Q: How does a nanobody grip a sheet where exposed hydrophobic side chains lie beside open backbone groups and charged loops? That is the problem on the Ig-like V-type domain of the rat polymeric immunoglobulin receptor.

The target is: NDTHVYTKDIGRTVTIECRFKEGNAHSKKSLCKKRGEACEVVIDSTEYVDPSYKDRAILFMKGTSRDIFYVNISHLIPSDAGLYVCQAGEGPSADKNNADLQV

The starting nanobody is: QLQLVESGGGLVQAGGSLRLSCTASGSTNDMGWFRQGPGKEREFVAVIYGSGGSTYYVDSVKGRFTISRDNAKNTLYLQMNSLKSEDTAVYYCAASDPGRNLLGYWGKGTRVTVSS

The predicted pose of the binder on its target:
């Protein structure tokens, strides 16, 4: 339930840590950015990436870990700042983590 | 199933150079290098994006390491110059399927030891 705060300078890189339960190890992973009540997908583990994050965002697993994935966003710009939700799985069984990115 | 095989690791003195290679068994999208030092968690080193060949590096290796790829050979490279003892690690190649954003395929790693 807690929001993890990330503070990074313009042009640098943030790596957002996302925890999930083993039951979601093979589930779709995603990061979205909150805009009001909506959460707009930035990148998912399949094919989608928001055009403004293309070629500067990537997802990867923490080594051999089955409970953490990361979203790395490079070349940060001021408009990247905001509240993000990273998610493993879909529906009621999804694991969600909140991240507050300050640029 | 995509397979990744690293090579080029070894023992080198500080200030020296090594070139790592990673051959993929098929087409990939993004590719990257990660490393795990003694007693540490695996960390990002560099990525080369499939759509435009853009690259990004962790700050500690900028100016010393160069990531590149040869798509005709399905091969990823990491040229490592001005090596330091803190670069000692097992280096892992990672890749995603065409059209996918997850670096979900991993090699078994190649060991780099930098002696002083």
């Amino acid at each position: 339930n807690d929001t993890h705060v990330y503070t990074k300078d313009i042009g640098r890189t943030v790596t957002i840590e996302c925890r999930f339960k083993e039951g979601n190890a093979h589930s779709k992973k995603s990061l979205c950015k909150k805009r009001g009540e909506a959460c707009e997908v930035v990148i998912d583990s399949t094919e989608y990436v928001d055009p403004s994050y293309k070629d500067r965002a990537i997802l990867f697993m923490k080594g051999t870990s089955r409970d953490i994935f990361y979203v790395n966003i490079s070349h940060l710009i001021p408009s990247d700042a905001g509240l993000y939700v990273c998610q493993a799985g879909e529906g009621p069984s999804a694991d969600k983590n909140n991240a507050d990115l300050q640029v | 199933q995509l397979q990744l095989v690293e090579s080029g690791g070894g023992l080198v003195q500080a200030g020296g150079s090594l070139r790592l290679s990673c051959t993929a068994s098929g087409s990939t999208n993004d590719m990257g290098w990660f490393r795990q030092g003694p007693g540490k968690e695996r960390e990002f080193v560099a990525v080369i994006y499939g759509s435009g060949g853009s690259t990004y590096y962790v700050d500690s290796v900028k100016g010393r390491f160069t990531i590149s790829r040869d798509n005709a050979k399905n091969t990823l490279y990491l040229q490592m110059n001005s090596l330091k003892s803190e670069d000692t690690a097992v280096y892992y190649c990672a890749a995603s399927d065409p059209g996918r954003n997850l670096l979900g395929y991993w090699g078994k790693g190649t060991r780099v030891t930098v002696s002083s």

A: Initially, the binder's CDR3 loop pairs with the backbone of target Leu59 and covers neighboring Ile58 and Phe60. Binder Glu41 and Asp59 form salt bridges with target Lys62 and Arg12, respectively. Numbering is sequential along each chain, with no antibody scheme. Every structure and effect here comes from computational prediction rather than measurement.

Q: The first round is D30S, in CDR1, where the aspartate rests against target Ile58. What happens?

A: The calculation favors it, making it the incumbent, the design to beat. Ser30 only grazes Ile58, so the benefit may come from removing a charge beside a hydrophobic side chain.

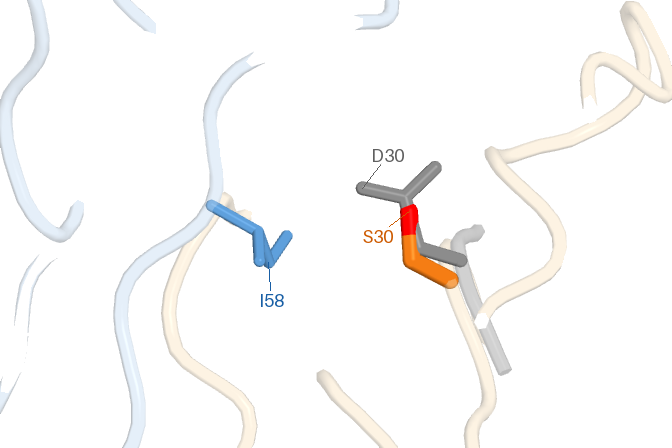
D30S beside target Ile58, with the old side chain gray, the new one orange and target residues blue. Throughout, dashed lines are the polar contacts of just the one model drawn; the text follows the consensus of the predictions, so the two can differ.

Q: What about G104K, in CDR3? The glycine has no lasting target contact.

A: It is disfavored. Lys104 hardly reaches target Glu47, binder Asp97 comes near that like charge, and binder Asn101 loses contacts with target Ile43 and Asp44. The loop seems to be disturbed for little return.

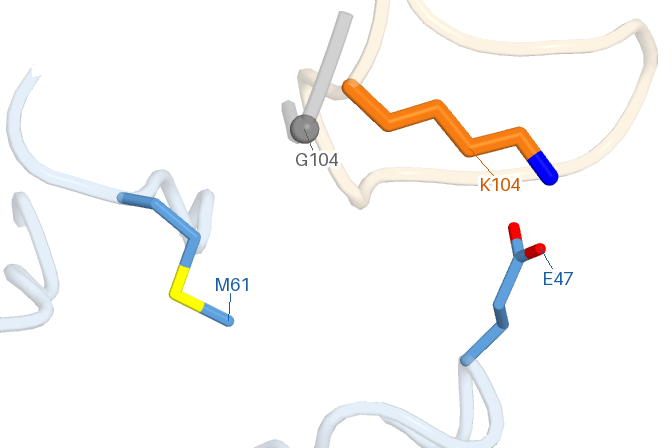
G104K with target Glu47 and Met61.

Q: Binder Ser30 only brushes target Ile58. How does S30F fare?

A: The calculation disfavors it. The ring does lie against Ile58, but binder Tyr49 loses its contacts with target Ala57. Bulk here may unsettle neighboring interactions.

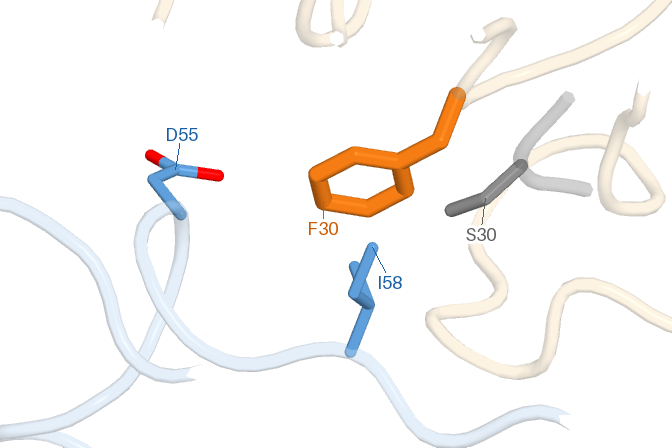
S30F with target Asp55 and Ile58.

Q: In CDR3, Asn101 touches target Ile43, hydrogen-bonds to the backbone of Asp44, Thr46 and Tyr48, and pairs its own backbone with Thr46 and Leu59. What does N101F do?

A: It is strongly disfavored, and no reliable binding arrangement emerges. A large ring probably fits poorly among those backbone groups.

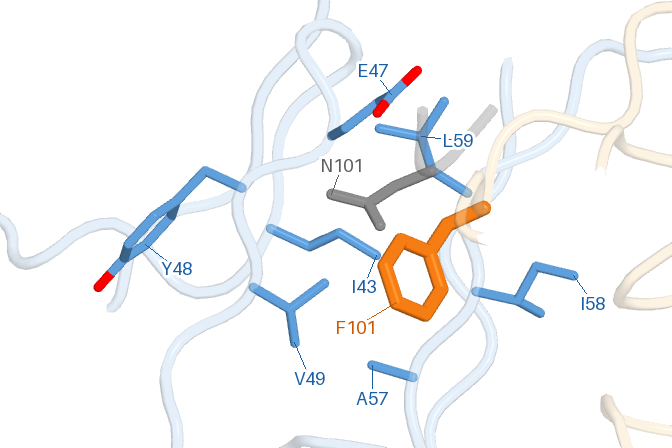
N101F with target residues including Ile43, Tyr48 and Leu59.

Q: And S30G, which removes the side chain skimming target Ile58?

A: That is disfavored. Gly30 still skims Ile58, but binder Glu41 loses its salt bridge, and binder Tyr49 loses its contact with target Asp55 and its bond to Ala57. Added loop flexibility could be responsible.

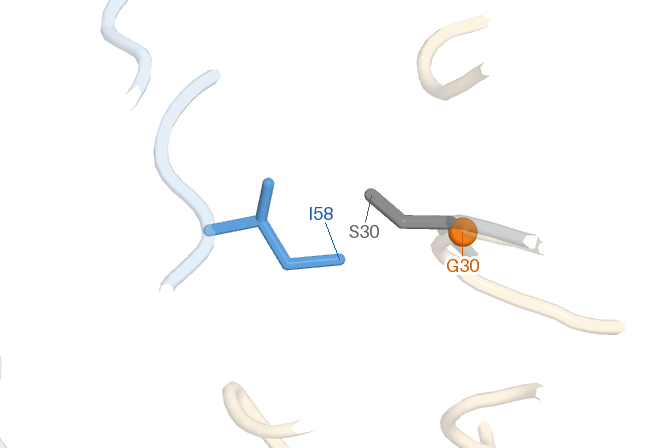
S30G near target Ile58, with the old binder laid onto the new pose.

Q: What comes of N101P, at the asparagine bonded to the target's backbone?

A: The calculation disfavors it heavily, and the binder cannot be placed with confidence. Proline lacks both the side-chain amide and a backbone NH, and it restricts the loop's shape, any of which could spoil the pairing.

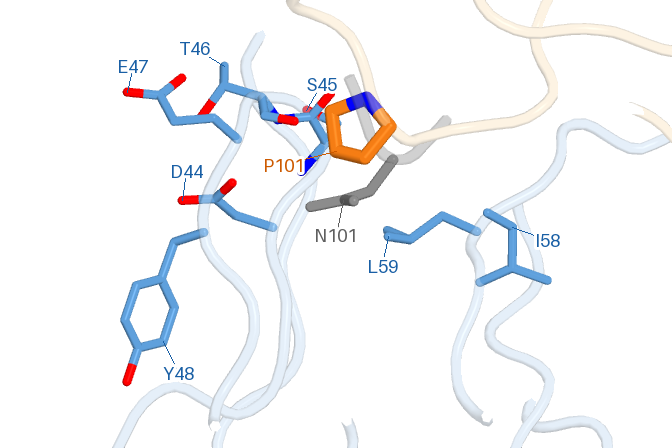
N101P laid onto the earlier design's pose, with target residues including Asp44, Thr46 and Leu59.

Q: Suppose N101W comes with L103M? Alongside the asparagine's hydrogen bonds, binder Leu103 covers target Ile58 and Phe60 and pairs with the Leu59 backbone.

A: The pair is strongly disfavored and yields no trustworthy structure. Tryptophan may repeat the trouble with phenylalanine, but the two mutations' effects cannot be separated.

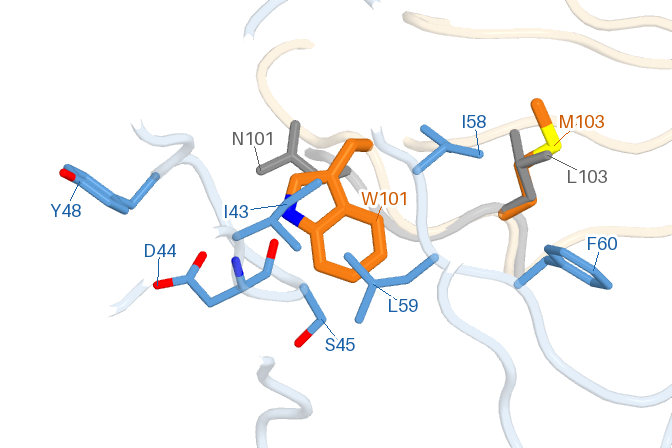
N101W and L103M laid onto the earlier design's pose, with target residues including Ile43, Ile58 and Phe60.

Q: How about N101L with G104M, replacing that same hydrogen-bonding asparagine and the glycine with no steady partner?

A: The calculation is about indifferent, so the incumbent stays. Leu101 lies against target Ile43, Glu47 and Tyr48 and pairs its backbone with Ser45 and Thr46. Met104 grazes target Met61, to which binder Leu103 gains a backbone bond. New contacts may offset the lost amide, so asparagine is replaceable, at least in this combination.

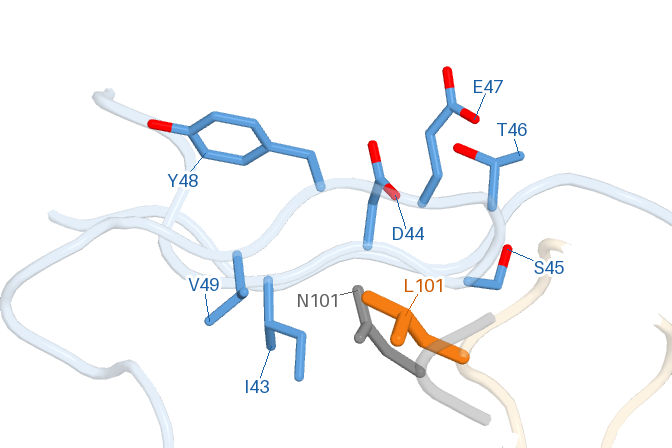
N101L with target residues including Ile43, Glu47 and Tyr48.

Q: L103G takes away the side chain lying over target Ile58 and Phe60. What is the result?

A: It is disfavored. The binder shifts, and Gly103 loses the pairing with target Leu59, making only glancing contact with Met61 and Gly63. A hydrophobic side chain here probably helps hold the backbone in register.

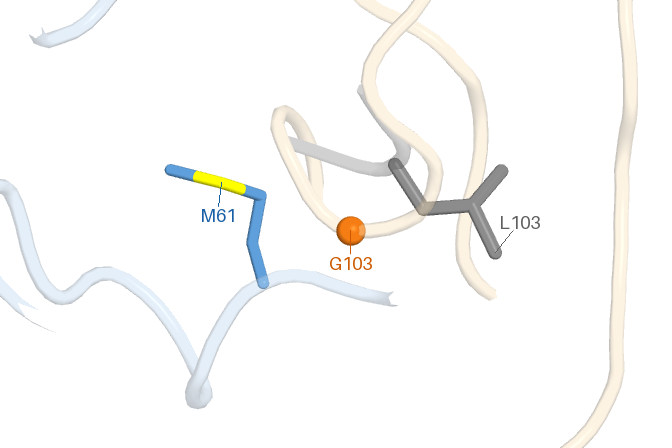
L103G near target Met61, with the old binder laid onto the new pose.

Q: Binder Arg100, in CDR3, leans on target Thr46. What about R100Y?

A: The calculation disfavors the tyrosine. It makes only faint contact with target Ser45 and Glu47. Binder Asn101 gains contacts, but binder Glu41 loses its salt bridge and Tyr49 some packing, which may outweigh them.

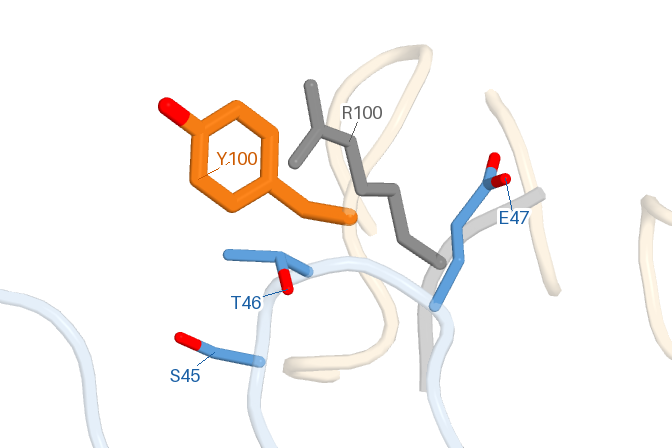
R100Y with target Ser45, Thr46 and Glu47.

Q: And R100L with L103Y, changing the contact with target Thr46 together with those to Ile58 and Phe60?

A: They are disfavored by a wide margin. No dependable arrangement is predicted, so contacts cannot explain the result or assign it to either mutation.

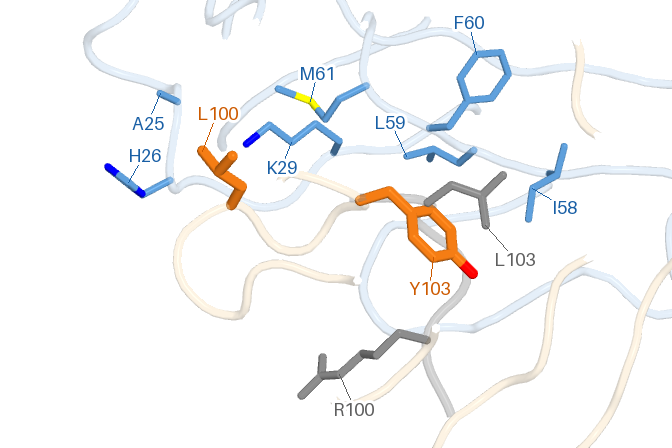
R100L and L103Y with target residues including Ile58, Leu59 and Phe60.

Q: What happens with R100S plus G104K? The arginine touches target Thr46, while the glycine has no steady contact.

A: This pair is favored and becomes the incumbent. The binder shifts, Ser100 hydrogen-bonds to target Glu47, and Lys104 forms a salt bridge with the same carboxylate. In the binder's framework, Glu41 gains a bond to target Tyr70 and Phe44 meets target Thr13, though binder Asn101 lets go of target Ile43 and Asp44. Since G104K alone is disfavored, serine makes the difference in this setting, perhaps by giving lysine room and removing a competing positive charge.

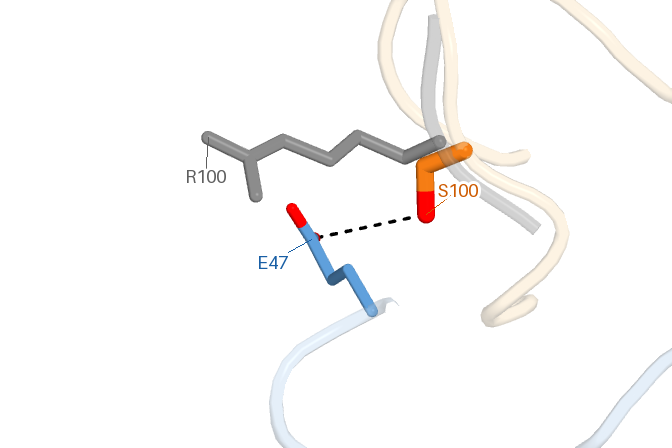
R100S with target Glu47, with the old binder laid onto the new pose.

Q: From there, what do S100R and L103I do? Ser100 bonds to target Glu47, and Leu103 now touches target Ile58 while pairing with Leu59.

A: The calculation strongly disfavors them. Arg100 makes a salt bridge with target Glu47, and Ile103 keeps the pairing and reaches target Phe60, while binder Val47 loses target Ile58. Those contacts hardly explain so large a drop. Arginine may again sit poorly with Lys104, or the branched isoleucine may strain the loop.

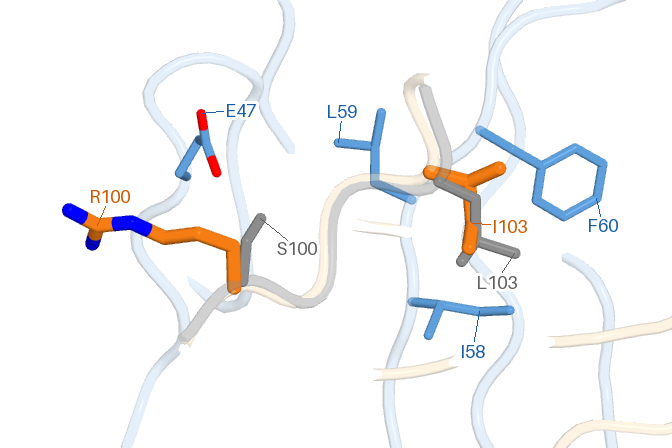
S100R and L103I with target Glu47, Ile58, Leu59 and Phe60.

Q: What about L103F alone, at that leucine against target Ile58 and Leu59?

A: It is favored, and Phe103 joins the incumbent. The contact partners are unchanged, so the reason is uncertain, but the broader ring may cover Ile58 more fully.

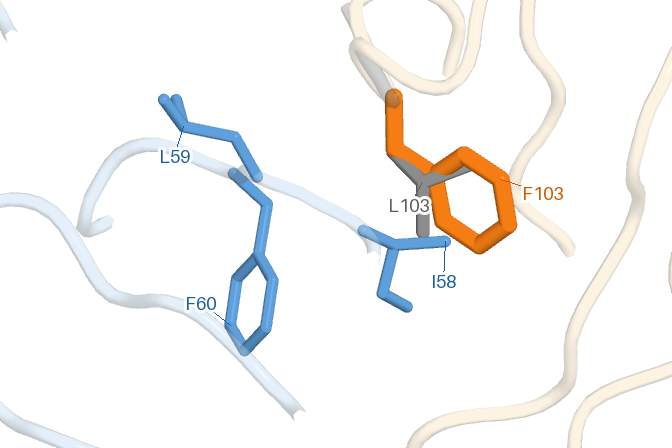
L103F with target Ile58, Leu59 and Phe60.

Q: How do S100G and N101S fare together? Ser100 bonds to target Glu47, and Asn101 now touches target Ile58 and bonds to the backbone of Ala57 and Leu59.

A: They are heavily disfavored. Gly100 scarcely meets Glu47, and binder Lys104 loses its salt bridge. Ser101 keeps the Leu59 pairing but loses Ala57 and Ile58. Glu47 now bonds to the binder's backbone at 101 and 102, apparently a poor trade, though neither mutation can be singled out.

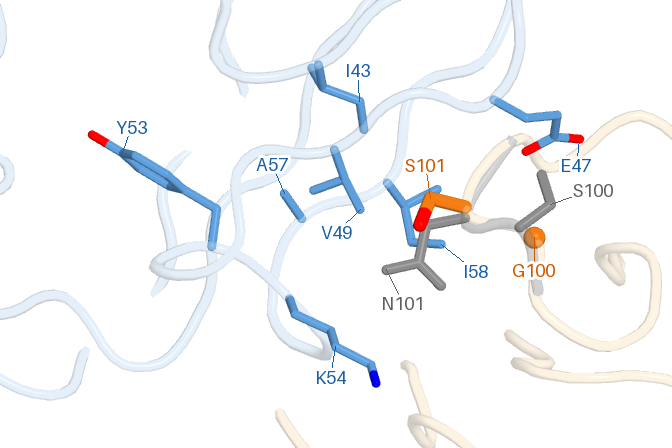
S100G and N101S with target residues including Glu47, Ala57 and Ile58.

Q: Binder Tyr49, in CDR2, lies along target Asp55 through Ile58 and bonds to the backbone of Arg56 and Ala57. What does Y49R do?

A: The calculation disfavors it. Arg49 keeps only the Ala57 bond, the binder shifts, and its Glu41 loses target Lys62 and Tyr70. A flat ring seems to suit this stretch better than a flexible cation, despite the nearby aspartate.

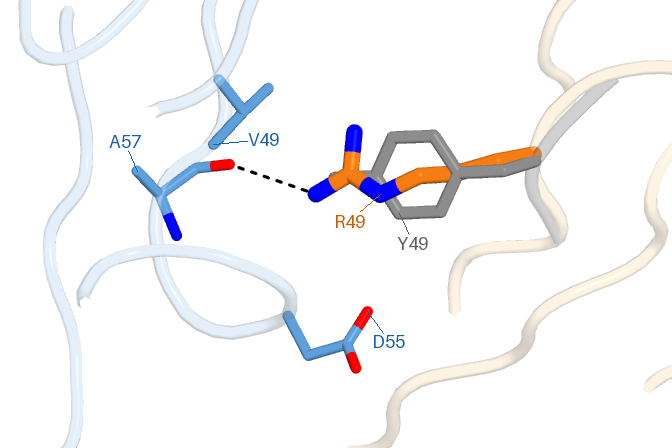
Y49R with target Val49, Asp55 and Ala57, with the old binder laid onto the new pose.

Q: And F103Y, adding a hydroxyl to the residue that covers target Ile58 and pairs with Leu59?

A: It is strongly disfavored. Tyr103 adds contact with target Phe60 and a backbone bond to Met61, but the binder moves, parting its Glu41 from target Tyr70 and its Phe44 from target Thr13. Accommodating the hydroxyl may cost more across the interface than it gains locally.

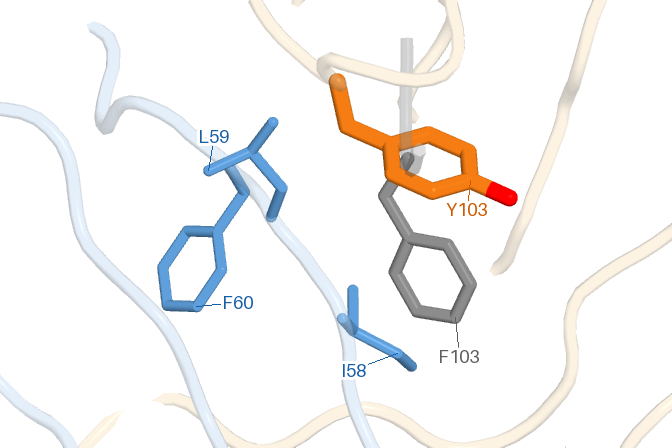
F103Y with target Ile58, Leu59 and Phe60.

Q: Which design comes out best overall?

A: The one carrying D30S, R100S, L103F and G104K. The calculation favors it far above the start, and its interface is confidently predicted.

Its sequence is: QLQLVESGGGLVQAGGSLRLSCTASGSTNSMGWFRQGPGKEREFVAVIYGSGGSTYYVDSVKGRFTISRDNAKNTLYLQMNSLKSEDTAVYYCAASDPGSNLFKYWGKGTRVTVSS

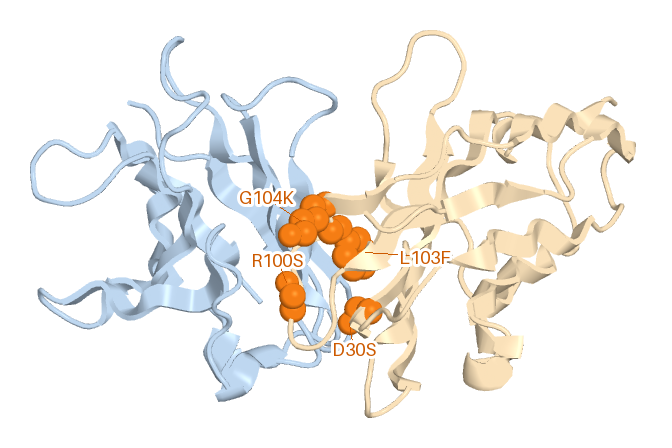
The final complex, with the target pale blue, the binder pale orange and side chains that differ from the start as orange spheres.

Q: So what does this target want from a binder?

A: The predictions favor a CDR3 that pairs with the backbone of target Leu59 through Asn101 and Phe103, while a small polar Ser100 and a positive Lys104 together hold target Glu47. Binder Phe103, Tyr49 and Val47 cover target Ile58, and a small, uncharged serine is preferred nearby at binder position 30. Binder Phe34 and Trp106 cover target Phe60, and binder Glu41 and Asp59 supply salt bridges, though no round tests those four.

On the binder, the predictions argue against aromatic rings or proline at 101, glycine or tyrosine at 103, glycine or phenylalanine at 30, and arginine at 49. At 100, they disfavor tyrosine, and arginine when Lys104 is present. They also caution against gaining a local contact at the expense of the rest of the interface.